Designing a minibinder against CheD

The target is the probable chemoreceptor glutamine deamidase CheD from Planctomycetia.

Target sequence: MIDGGERLQLVTTGEAVVKIGELGLAGGAGVLRTLLGSCIGLCVYDRQRRIGGLAHIVLPDSHGRQDSLGKYADTAVPELIRQITLAGGRAGSLNAKIAGGADMFAAAKTMTVGSQNRTAVLACLKLRDIPVLKDHCGGEQGRRMYFFPETGRVRIEIVGQEPVDL

Starting binder sequence: NALEKFEEYLKKIGDEELEFLFLEFIEIREYLIDKKRRTGGLDKEARERIKEAKEILKKIKKIVKEKHKEKNAEELFKAFEKMLEELQ

Predicted structure:
């Protein structure tokens, strides 16, 4: 359904930052970047059309809220699909890569928000038959996530470690 | 507001450790705002996240004072502490 939301601008050159609870859309030589602590970065990508998006997901369940579609796993996944489709992508051609979900306080051993978010994102992707190609979650450190739609590459950077391509 | 002022400060000094600490503080705050709005209170999980946010503020204050010698940030830290108090 198209009438339920605004159309995101497709970033085709340069780098754009996806902030907490936001989502962004890119193609061509565009680059999306986000910083991740305990939250989940979700990249959904149409490889054939080289269009994709990135969401910074804070919570697993919107409980029906529509005020920030990128903030919740259950709204961000369908919204990314919708935005990619509006930009010329196809829902049947999508794949995903996720990152983040750090437990930055190892002393807190209970179930983390990051693990809850990861579980919710994976469930939403599975429900929509979107394969998860890479999952770079967990650990105790925050990370930078870059998405390059021109190649489909996702780069992860953690302080003191070599960059990783997913 | 205090969040915007500190974000501007972080851009100036370029300290990556502070950047991730502040990011996690904001992520926790967003979680707490939503949890309180949805349920009207804080459960055990949310109270644990408040403890983590308080610990983050202590780390930020230490780095700002000791590594960067910034003396004019105490008003911002008081504002951040008040934000957490209002969520409890």
């Amino acid at each position: 359904m198209i009438d339920g939301g605004e159309r995101l601008q497709l970033v085709t050159t340069g780098e754009a930052v996806v902030k907490i609870g936001e989502l962004g859309l890119a193609g061509g030589a565009g680059v999306l970047r986000t910083l991740l602590g305990s939250c989940i970065g979700l990249c959904v990508y149409d490889r054939q059309r080289r269009i994709g998006g990135l969401a910074h997901i804070v919570l697993p369940d919107s409980h029906g809220r529509q005020d920030s579609l990128g903030k919740y796993a259950d709204t961000a996944v369908p919204e990314l699909i919708r935005q990619i489709t509006l930009a010329g992508g196809r829902a049947g051609s999508l794949n995903a890569k996720i990152a983040g979900g750090a437990d930055m306080f190892a002393a807190a051993k209970t179930m983390t928000v990051g693990s809850q978010n990861r579980t919710a994102v994976l469930a939403c992707l599975k429900l929509r038959d979107i394969p998860v190609l890479k999952d770079h979650c967990g650990g105790e450190q925050g990370r930078r996530m870059y998405f390059f739609p021109e190649t489909g590459r996702v780069r992860i950077e953690i302080v003191g470690q070599e960059p990783v391509d997913l | 507001n205090a969040l915007e002022k500190f974000e501007e400060y972080l851009k100036k000094i370029g300290d990556e450790e502070l950047e991730f600490l502040f990011l996690e503080f904001i992520e926790i705050r967003e979680y707490l705002i939503d949890k309180k709005r949805r349920t009207g209170g804080l459960d055990k999980e949310a109270r644990e996240r408040i403890k983590e946010a308080k610990e983050i503020l202590k780390k930020i204050k230490k780095i700002v004072k000791e590594k960067h010698k910034e003396k004019n940030a105490e008003e911002l830290f008081k504002a951040f502490e008040k934000m957490l108090e209002e969520l409890q």

All structures and binding outcomes here are computed predictions, not measurements.

1. The first mutant combines Leu23Asn, Glu27Gln and Glu52Ile. On the binder's second helix, Leu23 touches target Ile20, Leu35 and Leu36, while Glu27 hydrogen-bonds to the target's Gly37–Cys39 loop and His56. On the third helix, Glu52 lies against target Phe105. With these substitutions, the modelled complex seems far more tightly bound, and the mutant becomes the reference for further changes. Asn23 stays against Ile20, Gln27 now hydrogen-bonds to the backbone of target Val58, and Ile52 offers Phe105 a nonpolar partner. Burying less charge may help, though no single substitution can be credited.

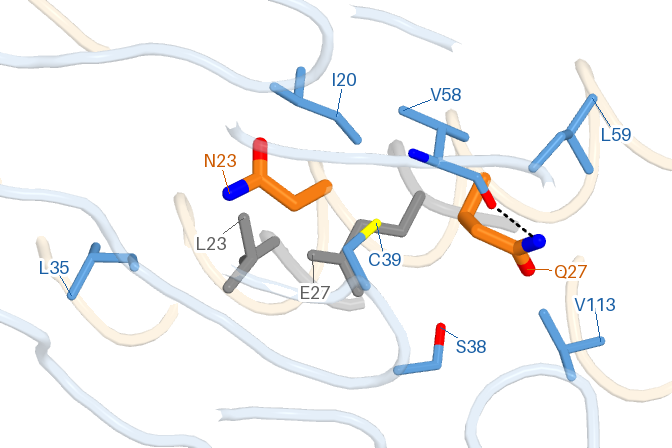
Glu27Gln and Leu23Asn near target Ile20, Cys39 and Val58, with old side chains gray, new ones orange and target residues blue. Only one of the repeated predictions is pictured each time, with dashes for its possible hydrogen bonds; the description keeps to bonds found in a majority of the models.

2. Next come Glu16Leu, Ile26Ala and Arg37Pro. Glu16 forms a salt bridge with target Arg144, Ile26 rests on target Ile20, and Arg37 lies beside target Arg65. The mutant is predicted to reduce affinity. Leu16 touches target Leu35 but cannot pair with Arg144, Ala26 hardly reaches Ile20, and Pro37 has no lasting contact. Any of these losses could matter, and proline may also strain the helix.

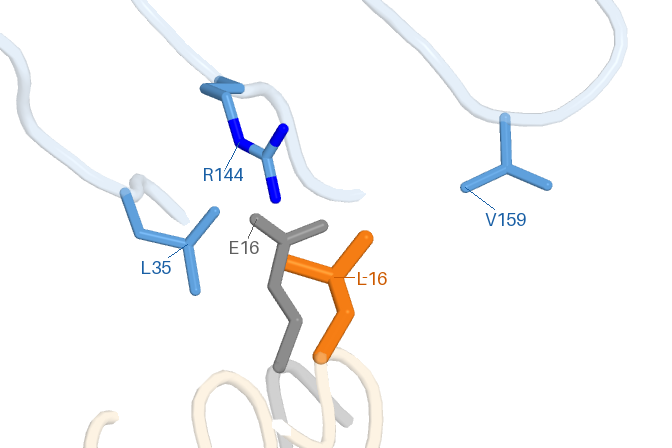
Glu16Leu beside target Leu35, Arg144 and Val159.

3. This mutant carries Phe20Tyr, Ile33Arg and Arg38Met. Phe20 sits against target Leu35, Leu36, Gly142 and Arg143, Ile33 grazes target Arg65, and Arg38 hydrogen-bonds to target His63. The target is expected to be bound about as well as by the reference, which stays. Tyr20 adds a hydrogen bond to the Arg143 backbone, Met38 touches His63 without one, and Arg33 finds no steady partner. The changes may cancel, or each may matter little.

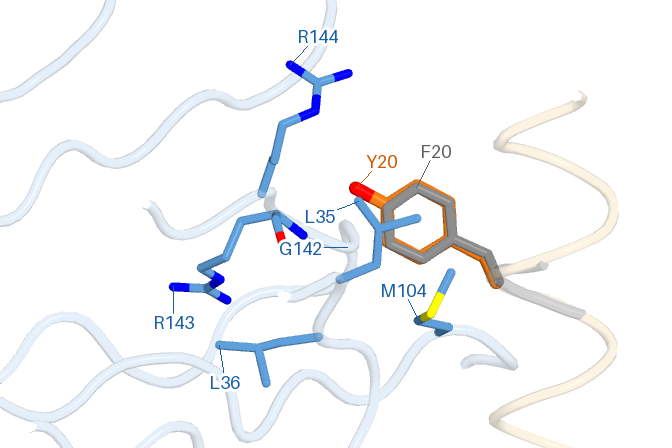
Phe20Tyr among target Leu35, Met104, Gly142 and Arg143.

4. Glu16Tyr and Ile52Tyr replace the binder's partners for target Arg144 and Phe105. Of the two designs, the reference is the better predicted binder. Tyr52 gains a hydrogen bond to the backbone of target Met104, while Tyr16 leans on Arg144 without balancing its charge. Both replacements of Glu16 thus suggest that the salt bridge is useful, although neither comes alone.

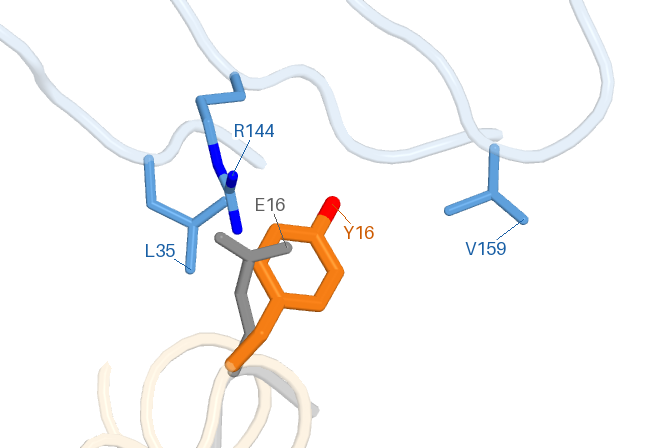
Glu16Tyr beside target Leu35, Arg144 and Val159.

5. Phe20Asp, Leu21Lys and Glu30Ala all fall on the second helix. Phe20 covers the patch around target Leu35, Leu21 brushes target Phe105, and Glu30 forms a salt bridge with target Lys71. The substitutions make the modelled binder far less sticky. Asp20 and Ala30 scarcely reach the target, and Lys21 makes no stable contact. Putting a short, charged side chain over a greasy patch probably hurts, as may losing the salt bridge.

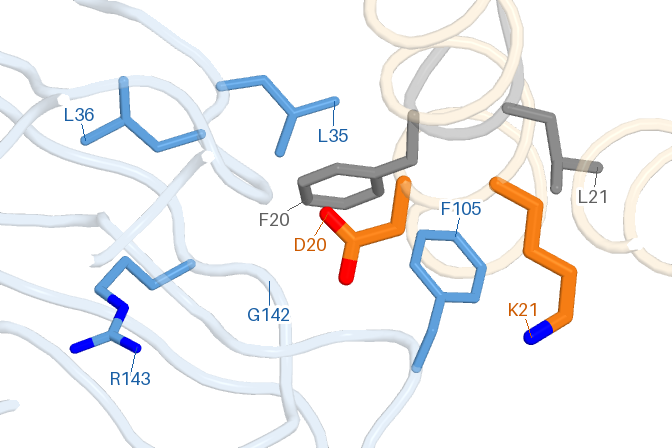
Phe20Asp and Leu21Lys near target Leu35, Leu36, Phe105 and Gly142.

6. Arg37Asp and Ile52Val alter an arginine close to the like-charged target Arg65 and an isoleucine on target Phe105. The predicted complex seems about as tightly bound, so the reference is kept. Asp37 forms a salt bridge with Arg65 and Val52 still meets Phe105, but binder Arg38 loses its hydrogen bond to target His63. The new charge pair may be worth little if water surrounds it.

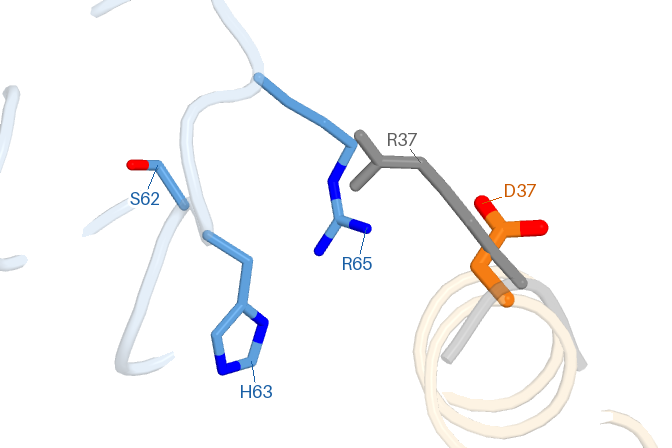
Arg37Asp near target Ser62, His63 and Arg65.

7. Phe20Ser, Glu30Lys and Arg37Lys change the residues facing target Leu35, Lys71 and Arg65, respectively. The prediction classes this mutant as strongly affinity-reducing. It cannot be placed reliably on the target, so its contacts are unknown. Plausibly, serine leaves the nonpolar patch uncovered and Lys30 repels Lys71.

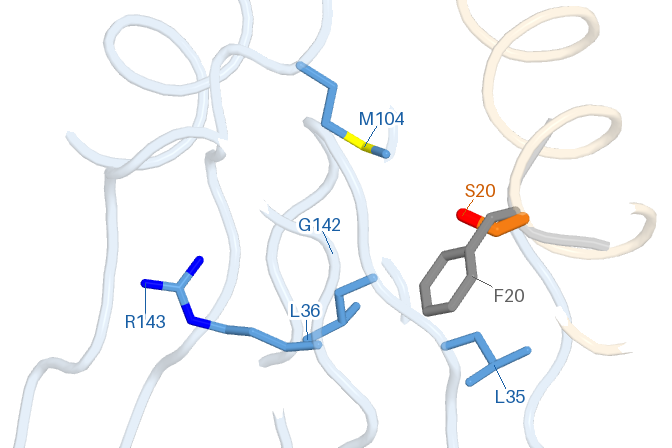
Phe20Ser, with the mutant overlaid on the reference's pose, near target Leu35, Met104 and Gly142.

8. In Asn23Phe and Arg38Ser, the outgoing residues touch target Ile20 and His63, respectively. After these changes, the target is expected to be bound far worse than by the reference. Phe23 reaches target Leu35 as well as Ile20, Ser38 hydrogen-bonds to target Arg65, and binder Glu30 loses touch with target Val58. These contacts do not readily explain so large a drop, though a bulky ring at position 23 might disturb how the helix sits.

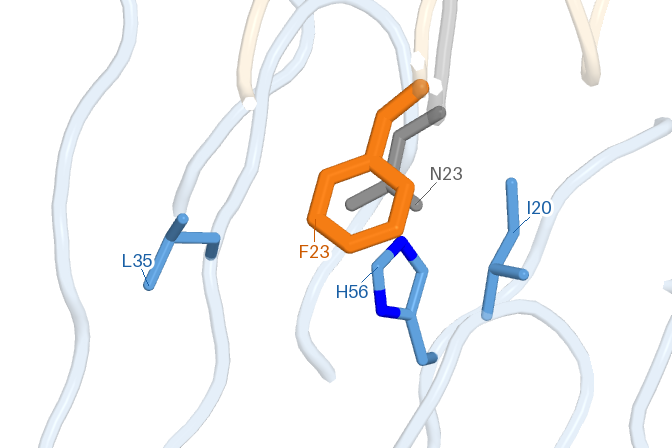
Asn23Phe near target Ile20, Leu35 and His56.

9. Phe20Leu replaces the ring on the target's Leu35 patch, and Ile60Met changes a third-helix residue with no steady target contact. Between mutant and reference, the better predicted binder is the mutant, which becomes the new reference. Leu20 keeps target Leu35 and Gly142, gives up Leu36 and Arg143, and picks up Met104. Met60 remains out of contact, so a better fit by leucine is the likelier explanation, though the two substitutions are not separated.

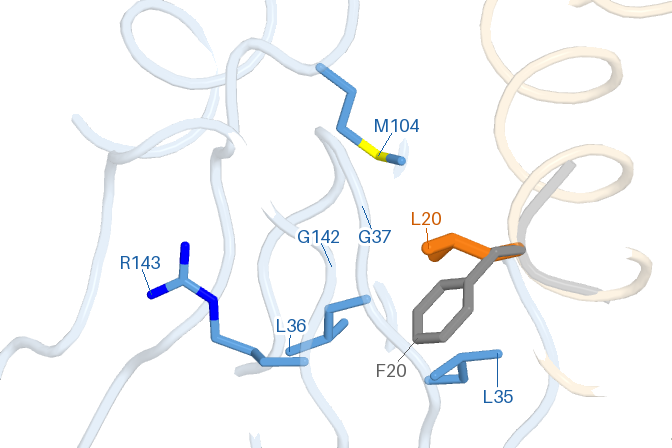
Phe20Leu among target Leu35, Leu36, Met104 and Gly142.

10. Glu7Ser and Glu55Lys remove two acids: Glu7, on the first helix, skims target Lys19, and Glu55 rests against target Phe105. They leave the modelled binder about as sticky as before and are not kept. Ser7 hydrogen-bonds to Lys19, while Lys55 lets go of Phe105. Both contacts are probably peripheral.

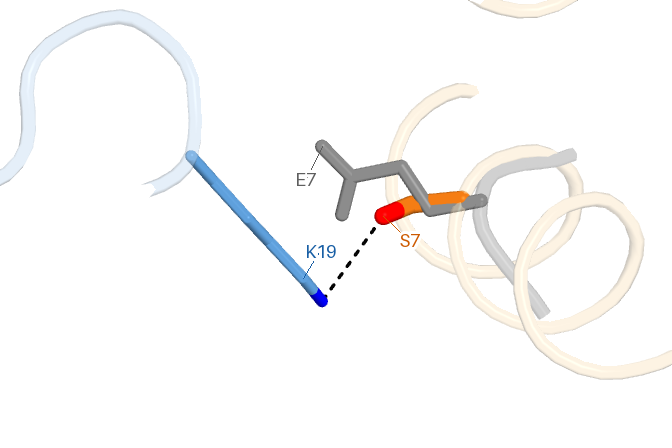
Glu7Ser beside target Lys19.

11. Glu45Lys and Lys59Met sit on the third helix, where Glu45 just reaches target Gln116 and Lys59 lies against target Phe105. The computed complex seems about as tightly bound, and the reference stands. Lys45 only brushes the target, and Met59 keeps the Phe105 contact, perhaps by mimicking lysine's hydrocarbon stem.

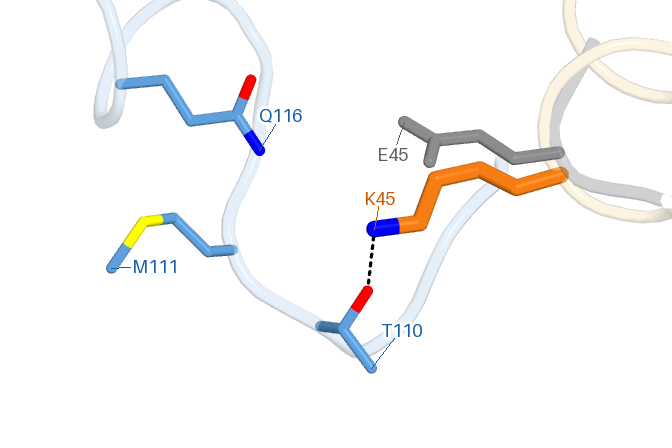
Glu45Lys near target Thr110, Met111 and Gln116.

12. Glu45Lys, near target Gln116, now comes with Lys65Arg and Glu70Asp, at third-helix and loop sites outside the interface. The mutant is predicted to be roughly affinity-neutral and is set aside. None of the new side chains holds on to the target, which probably explains the lack of effect.

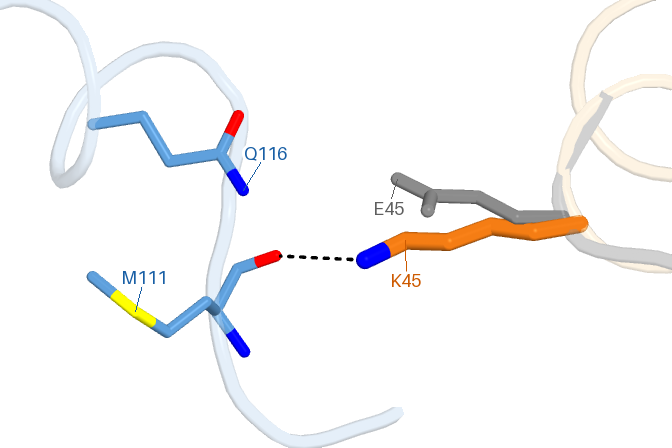
Glu45Lys near target Met111 and Gln116.

13. Lys35Val, Lys59Met and Asn72Glu span the second, third and fourth helices. Of the old residues, only Lys59 consistently touches the target, at Phe105. The target is expected to be bound far worse than by the reference. The contacts do not explain this, since Met59 still meets Phe105 and the other two stay clear. Lys59Met is tolerated in mutant 11, so an indirect effect is possible, such as valine's poor fit to a helix.

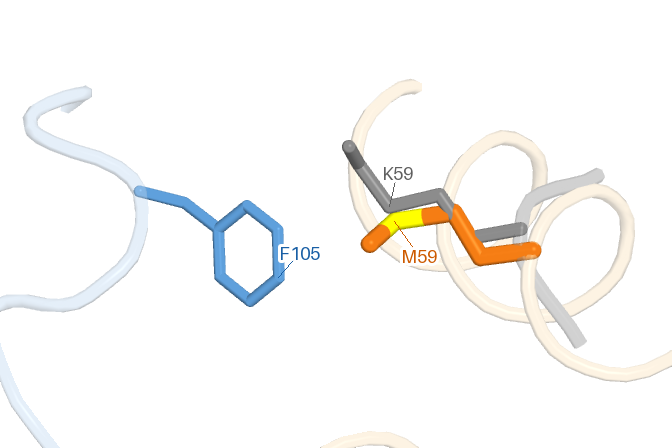
Lys59Met beside target Phe105.

14. Glu45Lys and Glu55Lys together reverse the charges next to target Gln116 and Phe105. Neither mutant nor reference is clearly the better predicted binder, so the reference remains. Lys45 grazes target Thr110 and Lys55 again leaves Phe105, reinforcing the impression that neither glutamate is essential.

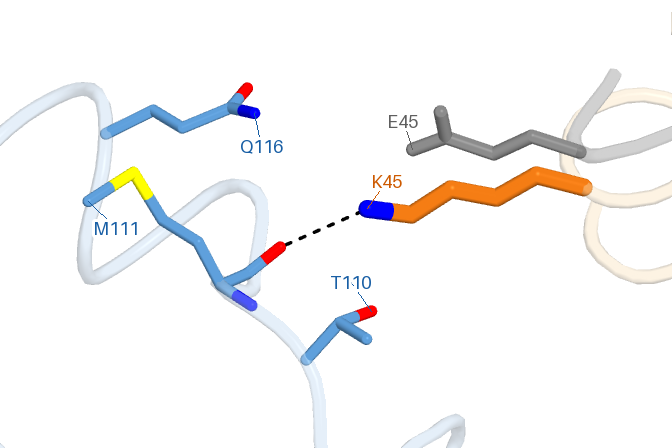
Glu45Lys beside target Thr110, Met111 and Gln116.

15. Leu20Ser, Arg37Lys and Arg38Lys replace the leucine on target Leu35, Met104 and Gly142 and the arginines against target Arg65 and His63. They render the modelled binder less sticky. Ser20 makes only glancing contact, the lysines stay near the same partners without the His63 hydrogen bond, and binder Asn23 loses a hydrogen bond to the Leu35 backbone. Lost nonpolar packing at position 20 is again a likely contributor.

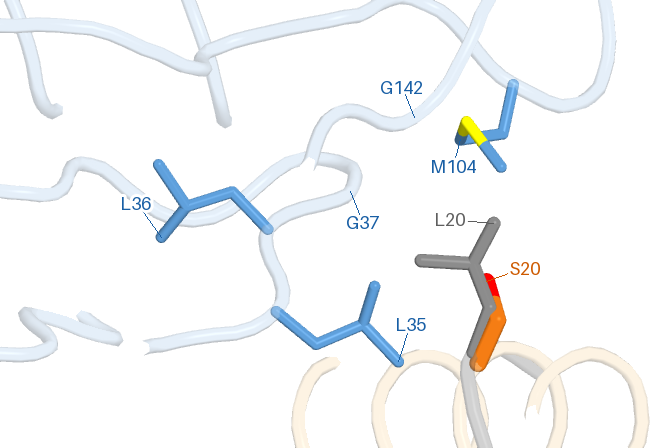
Leu20Ser among target Leu35, Met104 and Gly142.

The best design overall is mutant 9, which carries Phe20Leu, Leu23Asn, Glu27Gln, Glu52Ile and Ile60Met. Its interface is confidently modelled, and it is predicted to bind far better than the starting design.

Final binder sequence: NALEKFEEYLKKIGDEELELLFNEFIQIREYLIDKKRRTGGLDKEARERIKIAKEILKKMKKIVKEKHKEKNAEELFKAFEKMLEELQ

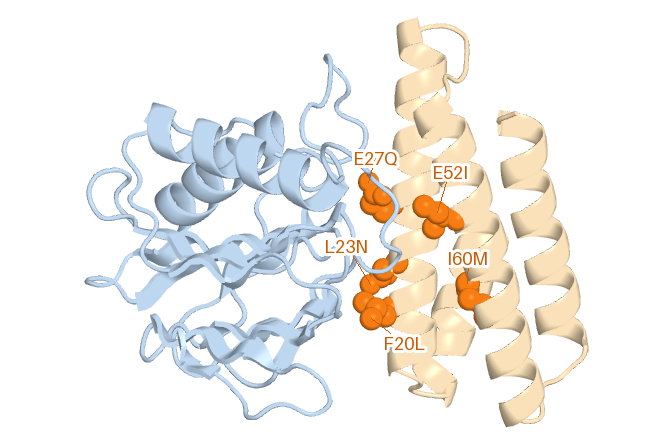
The final complex, with the target pale blue, the binder pale orange and the substituted side chains as orange spheres.

The predictions favor a binder whose second helix carries most of the interface. Position 20 wants a sizeable hydrophobic side chain against target Leu35, Met104 and Gly142, with leucine in the best design and aromatic rings workable. The favored neighbors are neutral amides at 23 and 27, which hydrogen-bond to the target backbone, and Ile26 on target Ile20. Binder Glu16, Glu30 and Asp34 pair with target Arg144, Lys71 and Arg65, and Glu24 hydrogen-bonds to target Ser38, although positions 24 and 34 are never varied. On the third helix, isoleucine or valine at 52 joins Ile56 against target Phe105, while positions 45 and 55 tolerate charge reversal.

The predictions disfavor mutants with a small polar residue at 20, a bulky ring at 23 or 52, no acid at 16 or 30, or proline or valine late in the second helix. Because every mutant combines substitutions, each of these preferences is an inference, and the one at position 20 has the most support.